Target, a DUF3221 domain-containing protein from Paenibacillus: MKIFALLLTVLLTFSGCSSMESEGGAQRTEIIGNVTAEQLLAREPGADIFQWEGLVYLNAEEIEWVQEEELEPGDLVGTIQQVYEQNRPFVDGMATVLPEGTEIYESKPHLGPILLAKKGDTYIKYLALIEG

Starting nanobody (VHH): QVQLQQSGGGLVQAGGSLRLSCAASGRLSNVDAFGWFRQAPGKEREFVGGIWWRFDFTTYADSVRGRFTISRDDAKATVYLQMNSLKPEDTAVYYCATSSSLLGLGNPEFYDIWGQGTQVTVSS

In silico complex, binder last:
């Protein structure tokens, strides 16, 4: 952030020697704690996510190791309460794609932080984005 | 199928800087994260910082936050660790690693492929 005030005068005067910025692109986002839905959606506006108990869960259908696991629904943990609308805080029970009323289950066996969303007669796996 | 080649370590005085490199080759389509870890003599391997490749999100251990920065060069399939304001307690063997899981960056058990290690020694 030291660059912000300094940058305005130097860049305009002497051929933009701002090469000390991120190489050729947007600044990387540093995560402190767990990823927030707002951070994720800023990067991938169309992401299929929901928030539950403070964690963001991402649709895991493209995550190979998750696809390979044979998982069944365990206990019902709750339902999607509302669909996300832009310019509102993202809160627990909110989803970007899953409709209101969608049932959310624990996985059986328990395999990392995976939840299952019921869609008709099948289940969609979601993976919590936990920083570590 | 992923292979990691590390470079850039060495001896430096406290307050100095070093840049470590971790070049990846092979099948990169399954790489979800790069992590940097370090291990000092007589200590457990500890997380330094990492990057989720898909989202370009980074995180750092508290002990290095503000001093170390991760960057990447997609054309070279290389991840860098820029280490500034180095302290004697940063002395360690540094490892880069890759993960094919979108799990937490800080757990070494989630990393499949490890680089060979690079010694960093910070003299007082």
């Amino acid at each position: 952030m030291k660059i912000f005030a300094l940058l305005l005068t130097v860049l305009l005067t002497f051929s933009g020697c701002s090469s000390m910025e991120s190489e050729g692109g947007a600044q990387r986002t540093e995560i402190i704690g767990n990823v927030t839905a707002e951070q994720l959606l800023a990067r991938e506006p169309g992401a299929d996510i929901f928030q539950w108990e403070g964690l963001v869960y991402l649709n895991a259908e493209e995550i190979e190791w998750v696809q390979e696991e044979e998982l069944e629904p365990g206990d019902l943990v709750g339902t999607i309460q509302q669909v996300y609308e832009q310019n509102r805080p993202f809160v627990d029970g909110m989803a970007t794609v899953l409709p209101e009323g969608t049932e959310i289950y624990e996985s059986k066996p328990h395999l990392g932080p995976i939840l299952l969303a019921k869609k008709g007669d099948t289940y969609i796996k979601y993976l919590a984005l936990i920083e570590g | 199928q992923v292979q990691l080649q590390q470079s850039g370590g060495g001896l430096v005085q406290a307050g100095g800087s070093l840049r470590l490199s971790c070049a990846a080759s092979g099948r990169l389509s399954n790489v979800d994260a790069f992590g940097w870890f370090r291990q000092a003599p007589g200590k457990e391997r500890e997380f330094v910082g990492g990057i989720w490749w898909r989202f370009d999100f980074t995180t750092y251990a508290d002990s290095v936050r503000g001093r170390f920065t991760i960057s990447r060069d997609d054309a070279k399939a290389t991840v860098y660790l820029q280490m500034n304001s180095l302290k004697p307690e940063d002395t360690a063997v540094y490892y880069c690693a890759t993960s094919s899981s979108l799990l937490g960056l800080g757990n070494p058990e989630f990393y499949d492929i490890w680089g060979q290690g690079t010694q960093v020694t910070v003299s007082s």

The nanobody meets the target mainly through two loops, with residues numbered sequentially along each chain rather than by an antibody scheme. CDR2 lies along target R28 to I31 and reaches a patch that includes target V35, L40, R43 and E44. CDR3 sits against target I63, W65, P113 and L127 to E131. All structures here are computed, and the effect of each change is inferred from the predicted interface rather than measured. Each variant is built on, and compared with, the best design so far, called the parent.

Here is what I51D+R54H, both in CDR2, does to this binder: it sharply lowers predicted affinity. In the parent, I51 only grazes target R28, while R54 forms a salt bridge with target E44. The variant has no reliable pose, so its contacts cannot be read. Mostly uncharged histidine is a poor substitute in a salt bridge, and aspartate puts a charge in a hydrophobic position, so either could be responsible.

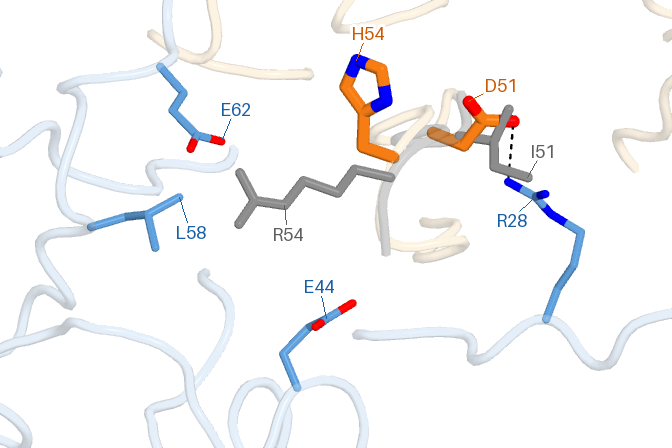
R54H and I51D near target R28, E44, L58 and E62, with old side chains in gray, new ones in orange and target residues in blue. These views use one predicted model apiece and draw its polar contacts as dashes; the discussion ignores those that don't recur across predictions.

T58V+L103I appears to improve modelled binding to the target. In CDR2, V58 keeps the backbone hydrogen bonds to target T29 and I31 and the packing on R28, and adds packing on target E30. Valine is about the size of threonine and favors an extended backbone, which may suit this strand-like pairing. In CDR3, I103 keeps only target L127 from the leucine's contacts with W65, P113 and L127. The contacts point toward V58, but neither change is tested alone. Both pass into the new parent.

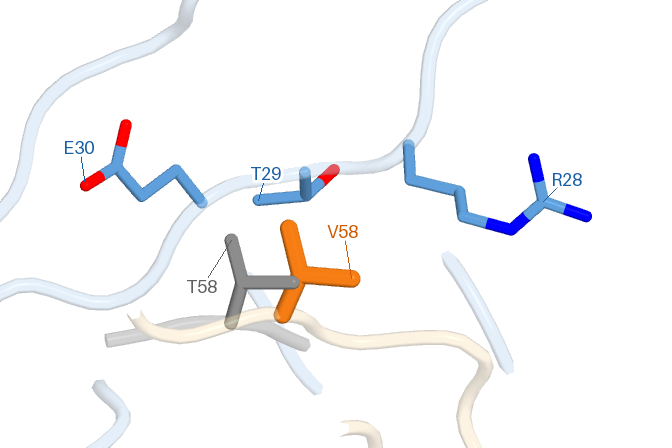
T58V beside target R28, T29 and E30.

The predicted effect of S101I+L105N, both in CDR3, is about neutral. I101 packs against target W65, which serine only brushed, and binder L102 gains contact with target L127. However, N105 lacks the leucine's backbone hydrogen bond to target E131. Binder T59 and G104 also lose hydrogen bonds to target I31 and I130, respectively, and binder I103 leaves target L127. Gains and losses may cancel, and the parent is kept.

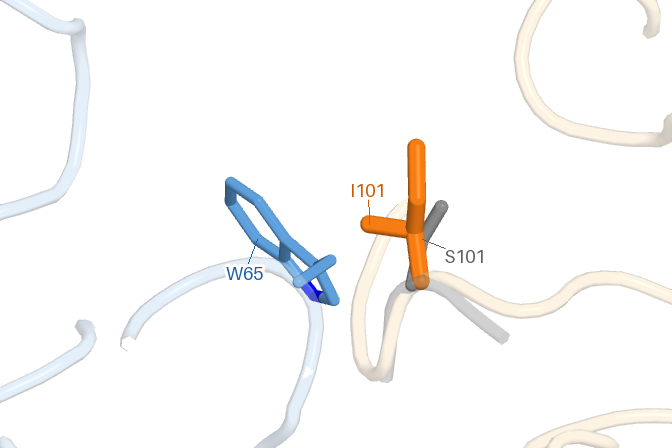
S101I beside target W65.

Owing to N30T+F55D, the modelled complex weakens greatly. In the parent, N30 in CDR1 hydrogen-bonds to target E64, while F55 in CDR2 packs on target L40 and E44 and bonds through its backbone to target R43. No dependable pose emerges for the variant. Aspartate would remove the ring from L40 and place a negative charge near E44, a plausible cause, although N30T may contribute.

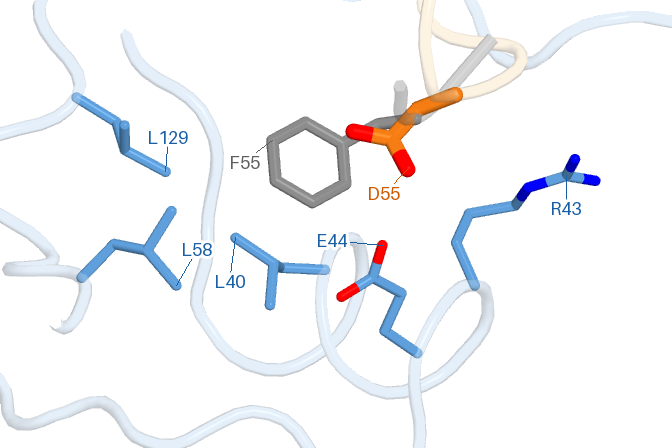
F55D, with the variant overlaid on the parent's pose, among target L40, R43, E44, L58 and L129.

With I51V+D56T, predicted affinity falls. V51 gives up a marginal contact with target R28. T56 packs on target Q27 and R28 and gains a backbone hydrogen bond to T29, but it cannot form the aspartate's salt bridges with target R28 and R43. Binder W52 and F55 add some packing, and binder R72 no longer sits against the like charge of target R28. The decline despite these gains suggests that an acid is useful between the target's arginines, though I51V is not excluded.

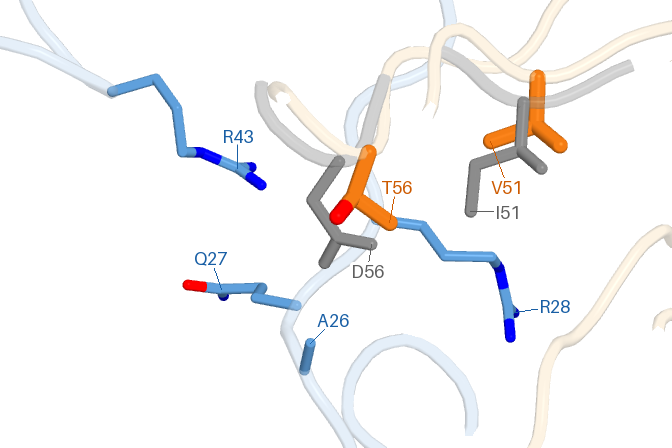
D56T and I51V near target A26, Q27, R28 and R43.

F55V+T59H appears to impair predicted binding severely. The model cannot place this variant with confidence. Valine is hydrophobic but probably too short to cover target L40 and E44 as F55 does. The bulkier histidine may also disrupt the hydrogen bonds from binder T59 to target E131 and the backbone of target I31.

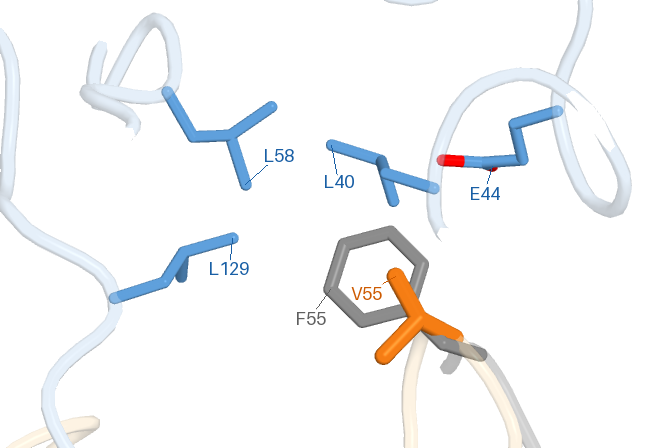
F55V among target L40, E44, L58 and L129.

The computed effect of I51S+W52F on binding is strongly negative. S51 makes no steady contact with the target. W52 packs on target V35 and L129, whereas the smaller F52 sits on I31 and V35 and no longer reaches L129. Binder T59 gains packing on target I31, and binder R72 loses it on target R28. These shifts are modest for so large a decline. The indole may be needed to span the site, or I51 may support CDR2 from within the nanobody.

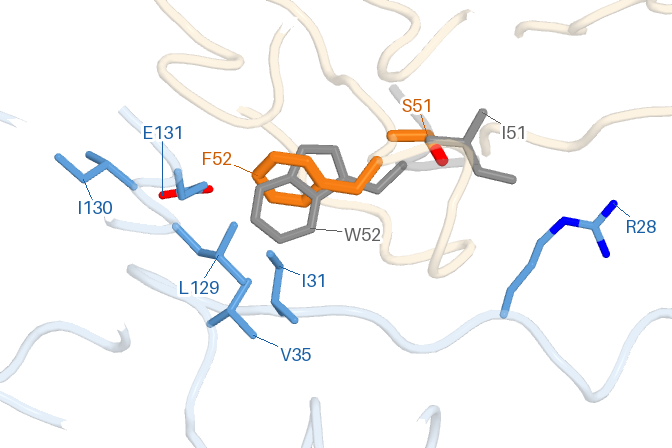
W52F and I51S near target R28, I31, V35, L129, I130 and E131.

Owing to R54F+I103V, the predicted complex becomes much weaker. F54 still packs on target E44 and also touches target I3 and L7, but the salt bridge is gone. V103 keeps target L127 and adds I130, and binder G106 gains a backbone hydrogen bond to target E131. Since CDR3 loses no evident contact, the missing charge pair is the likelier explanation.

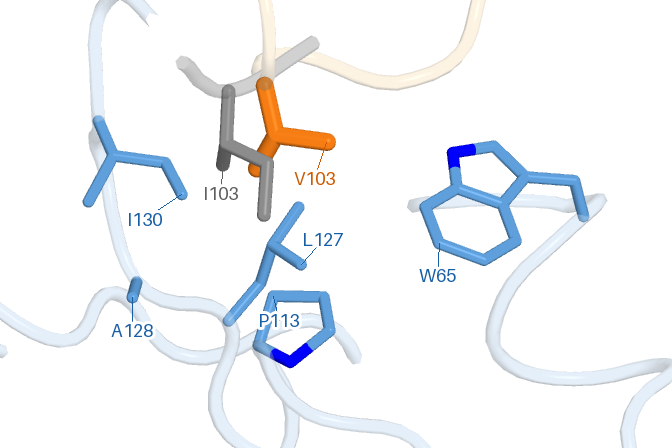
I103V among target W65, P113, L127, A128 and I130.

Here is what W52V+F55K does: it lowers expected affinity by a wide margin. Both changes remove CDR2 rings, one resting on target V35 and L129 and the other on target L40 and E44, and the resulting pose is too uncertain to interpret. Lysine could in principle pair with E44, but it would also lie near target R43 and replace a flat hydrophobic face with a flexible, charged chain.

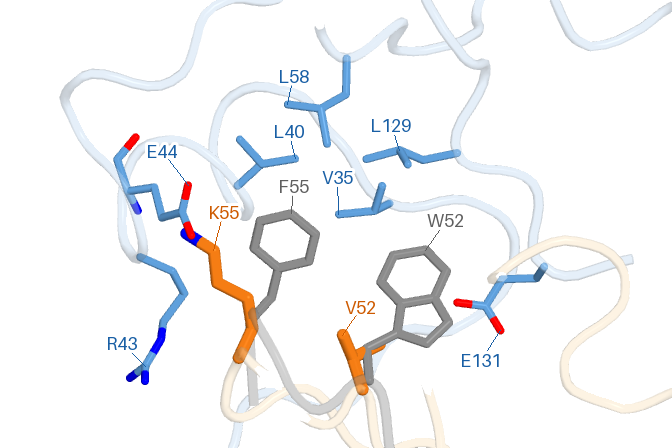
F55K and W52V, with the variant overlaid on the parent's pose, near target V35, L40, R43, E44, L58, L129 and E131.

R54L+F55L appears to impair modelled binding substantially. L54 has no persistent target contact. L55 keeps the packing on target L40 and the backbone hydrogen bond to target R43, but does not reach E44. Target E44 thus loses both its salt bridge and its aromatic neighbor. As with histidine and phenylalanine, replacing R54 accompanies a large decline, although always alongside another change.

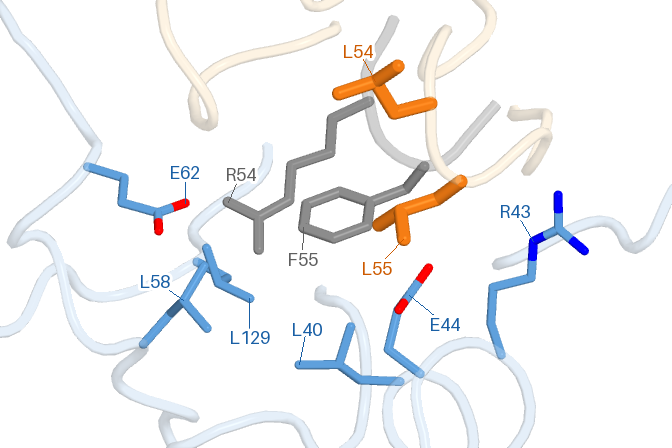
F55L and R54L near target L40, R43, E44, L58, E62 and L129.

The effect of F55I+L102N on predicted binding is markedly negative. No trustworthy pose is obtained. The pair alters both loops, removing the F55 ring from target L40 and E44 and putting a polar amide where L102 packs on target I63 and L129. Either could cost hydrophobic contact.

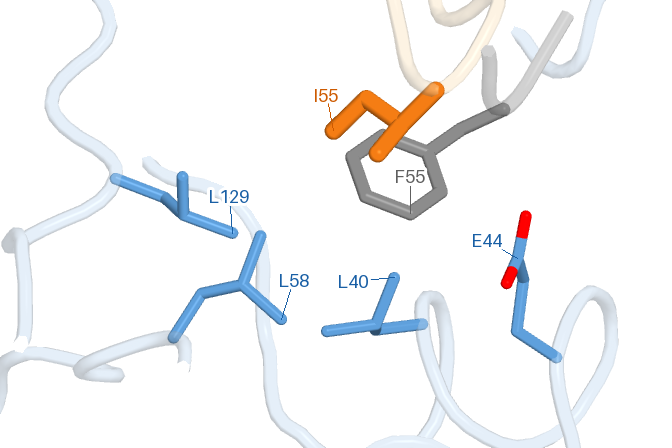
F55I among target L40, E44, L58 and L129.

Owing to F57L+L102W, the computed complex weakens. F57 in CDR2 packs on target T29, I31, V35, Q39, L40 and R43, of which leucine retains only T29 and I31. W102 keeps target I63 and exchanges L129 for L58 and L127, while binder D56 gains packing on target R43. The smaller side chain at 57 probably leaves its pocket underfilled, and the separate effect of W102 is unknown.

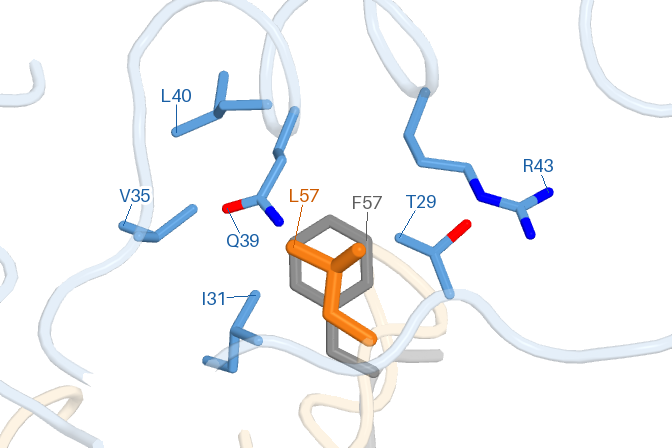
F57L among target T29, I31, V35, Q39, L40 and R43.

With F55W+G106N, predicted affinity rises. W55 keeps target L40, extends its packing to target R43, L58 and L129, and hydrogen-bonds to target E44. An indole offers both a larger hydrophobic face and an NH donor, which suits a patch of leucines edged by an acid and fits the poor results with smaller residues here. In CDR3, N106 packs on target E131 and forms a backbone hydrogen bond with it, where glycine made only slight contact. Binder W52 loses target V35. Both changes add contacts, so the credit cannot be divided, and both are carried forward.

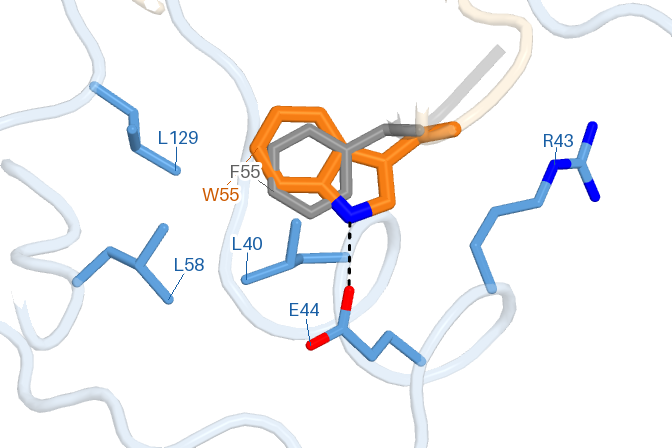
F55W among target L40, R43, E44, L58 and L129.

D32Q+F110K appears to improve predicted binding. Q32 in CDR1 only skims target E62 and I63, and position 110 in CDR3 has no steady target contact before or after. Elsewhere, binder N30 gains a hydrogen bond and packing with target E64, and binder W52 gains target I31. Binder I103 loses target W65 and I130, and binder G104 loses its backbone-to-backbone bond with target E131. The contacts do not clearly explain the gain, though removing a negative charge near target E62 and E64 may help. This variant becomes the parent.

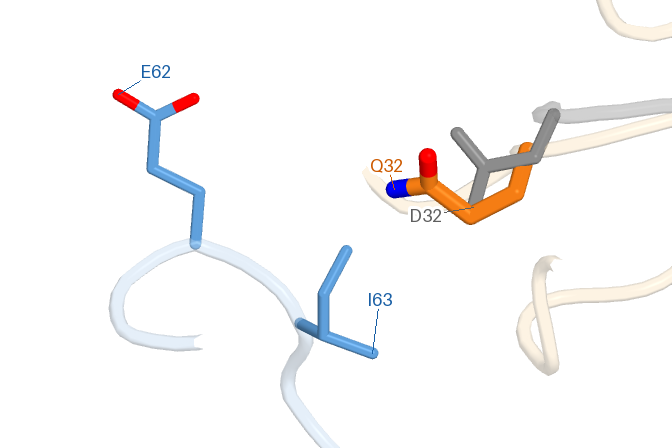
D32Q beside target E62 and I63.

The modelled effect of S100D+L102S, both in CDR3, is strongly negative. S102 barely reaches target I63, L127 and L129, against which the leucine packs. D100, like the serine before it, lies only loosely against target I63 and W65, but it adds a negative charge near an acidic stretch. Binder S101 loses its backbone hydrogen bond to target W65, and binder G104 and L105 lose theirs to target E131. This suggests that the loop loosens without a hydrophobic anchor, although D100 may share the blame.

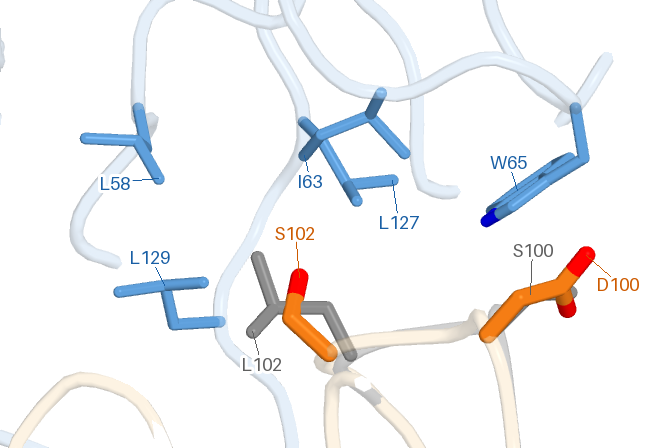
L102S and S100D near target L58, I63, W65, L127 and L129.

Owing to F57M+I103W, the predicted complex weakens considerably. M57 holds target I31, V35 and R43 but gives up T29, Q39 and L40. W103 keeps target P113 and L127, adds W65 and G112, and loses L129. Contacts with target E131 rearrange, with binder T59 gaining, W52 losing and G104 switching its hydrogen bond, while binder S101 loses its bond to target W65. As with leucine, a nonaromatic residue at 57 covers less of the pocket, and the bulky W103 may also displace CDR3.

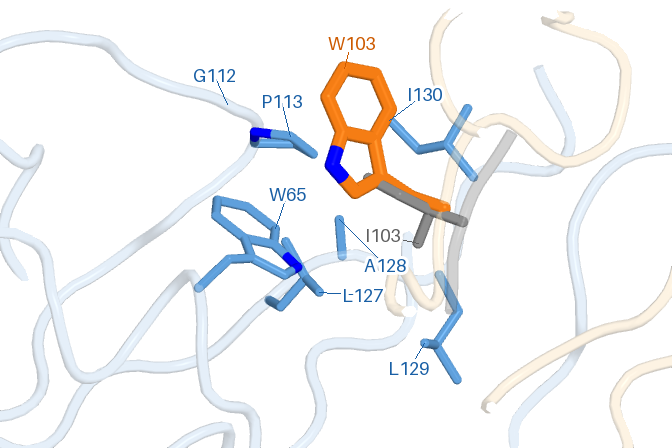
I103W among target W65, G112, P113, L127, A128, L129 and I130.

The best design overall carries D32Q+F55W+T58V+L103I+G106N+F110K. It is predicted to bind far better than the starting nanobody, and its interface is modelled with confidence.

Final sequence: QVQLQQSGGGLVQAGGSLRLSCAASGRLSNVQAFGWFRQAPGKEREFVGGIWWRWDFVTYADSVRGRFTISRDDAKATVYLQMNSLKPEDTAVYYCATSSSLIGLNNPEKYDIWGQGTQVTVSS

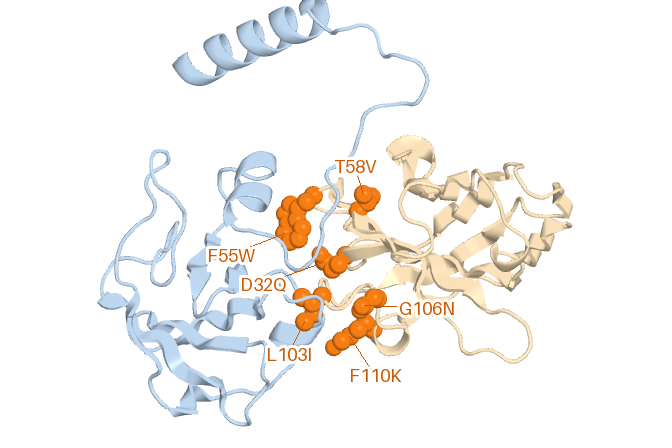
The whole final complex, with the target in pale blue, the binder in pale orange and side chains that differ from the start as orange spheres.

Because every variant combines changes, preferences at single positions remain inferences. The predictions favor an aromatic CDR2, with tryptophan at 52, tryptophan at 55 against target L40, R43, E44, L58 and L129, and phenylalanine at 57 filling the pocket around target I31, V35 and L40. They favor complementary charges beside these rings, with binder R54 facing target E44 and binder D56 facing target R28, and valine at 58, where the backbone pairs with target T29 and I31. In CDR3, they favor medium-sized aliphatic residues, L102 and I103, on the surface formed by target I63, P113, L127 and L129, with the following backbone bonded to target E131. They disfavor smaller or nonaromatic residues at binder 52, 55 and 57, loss of the charges at 54 and 56, polar residues at 51 and 102, and possibly acids near target E62 and E64.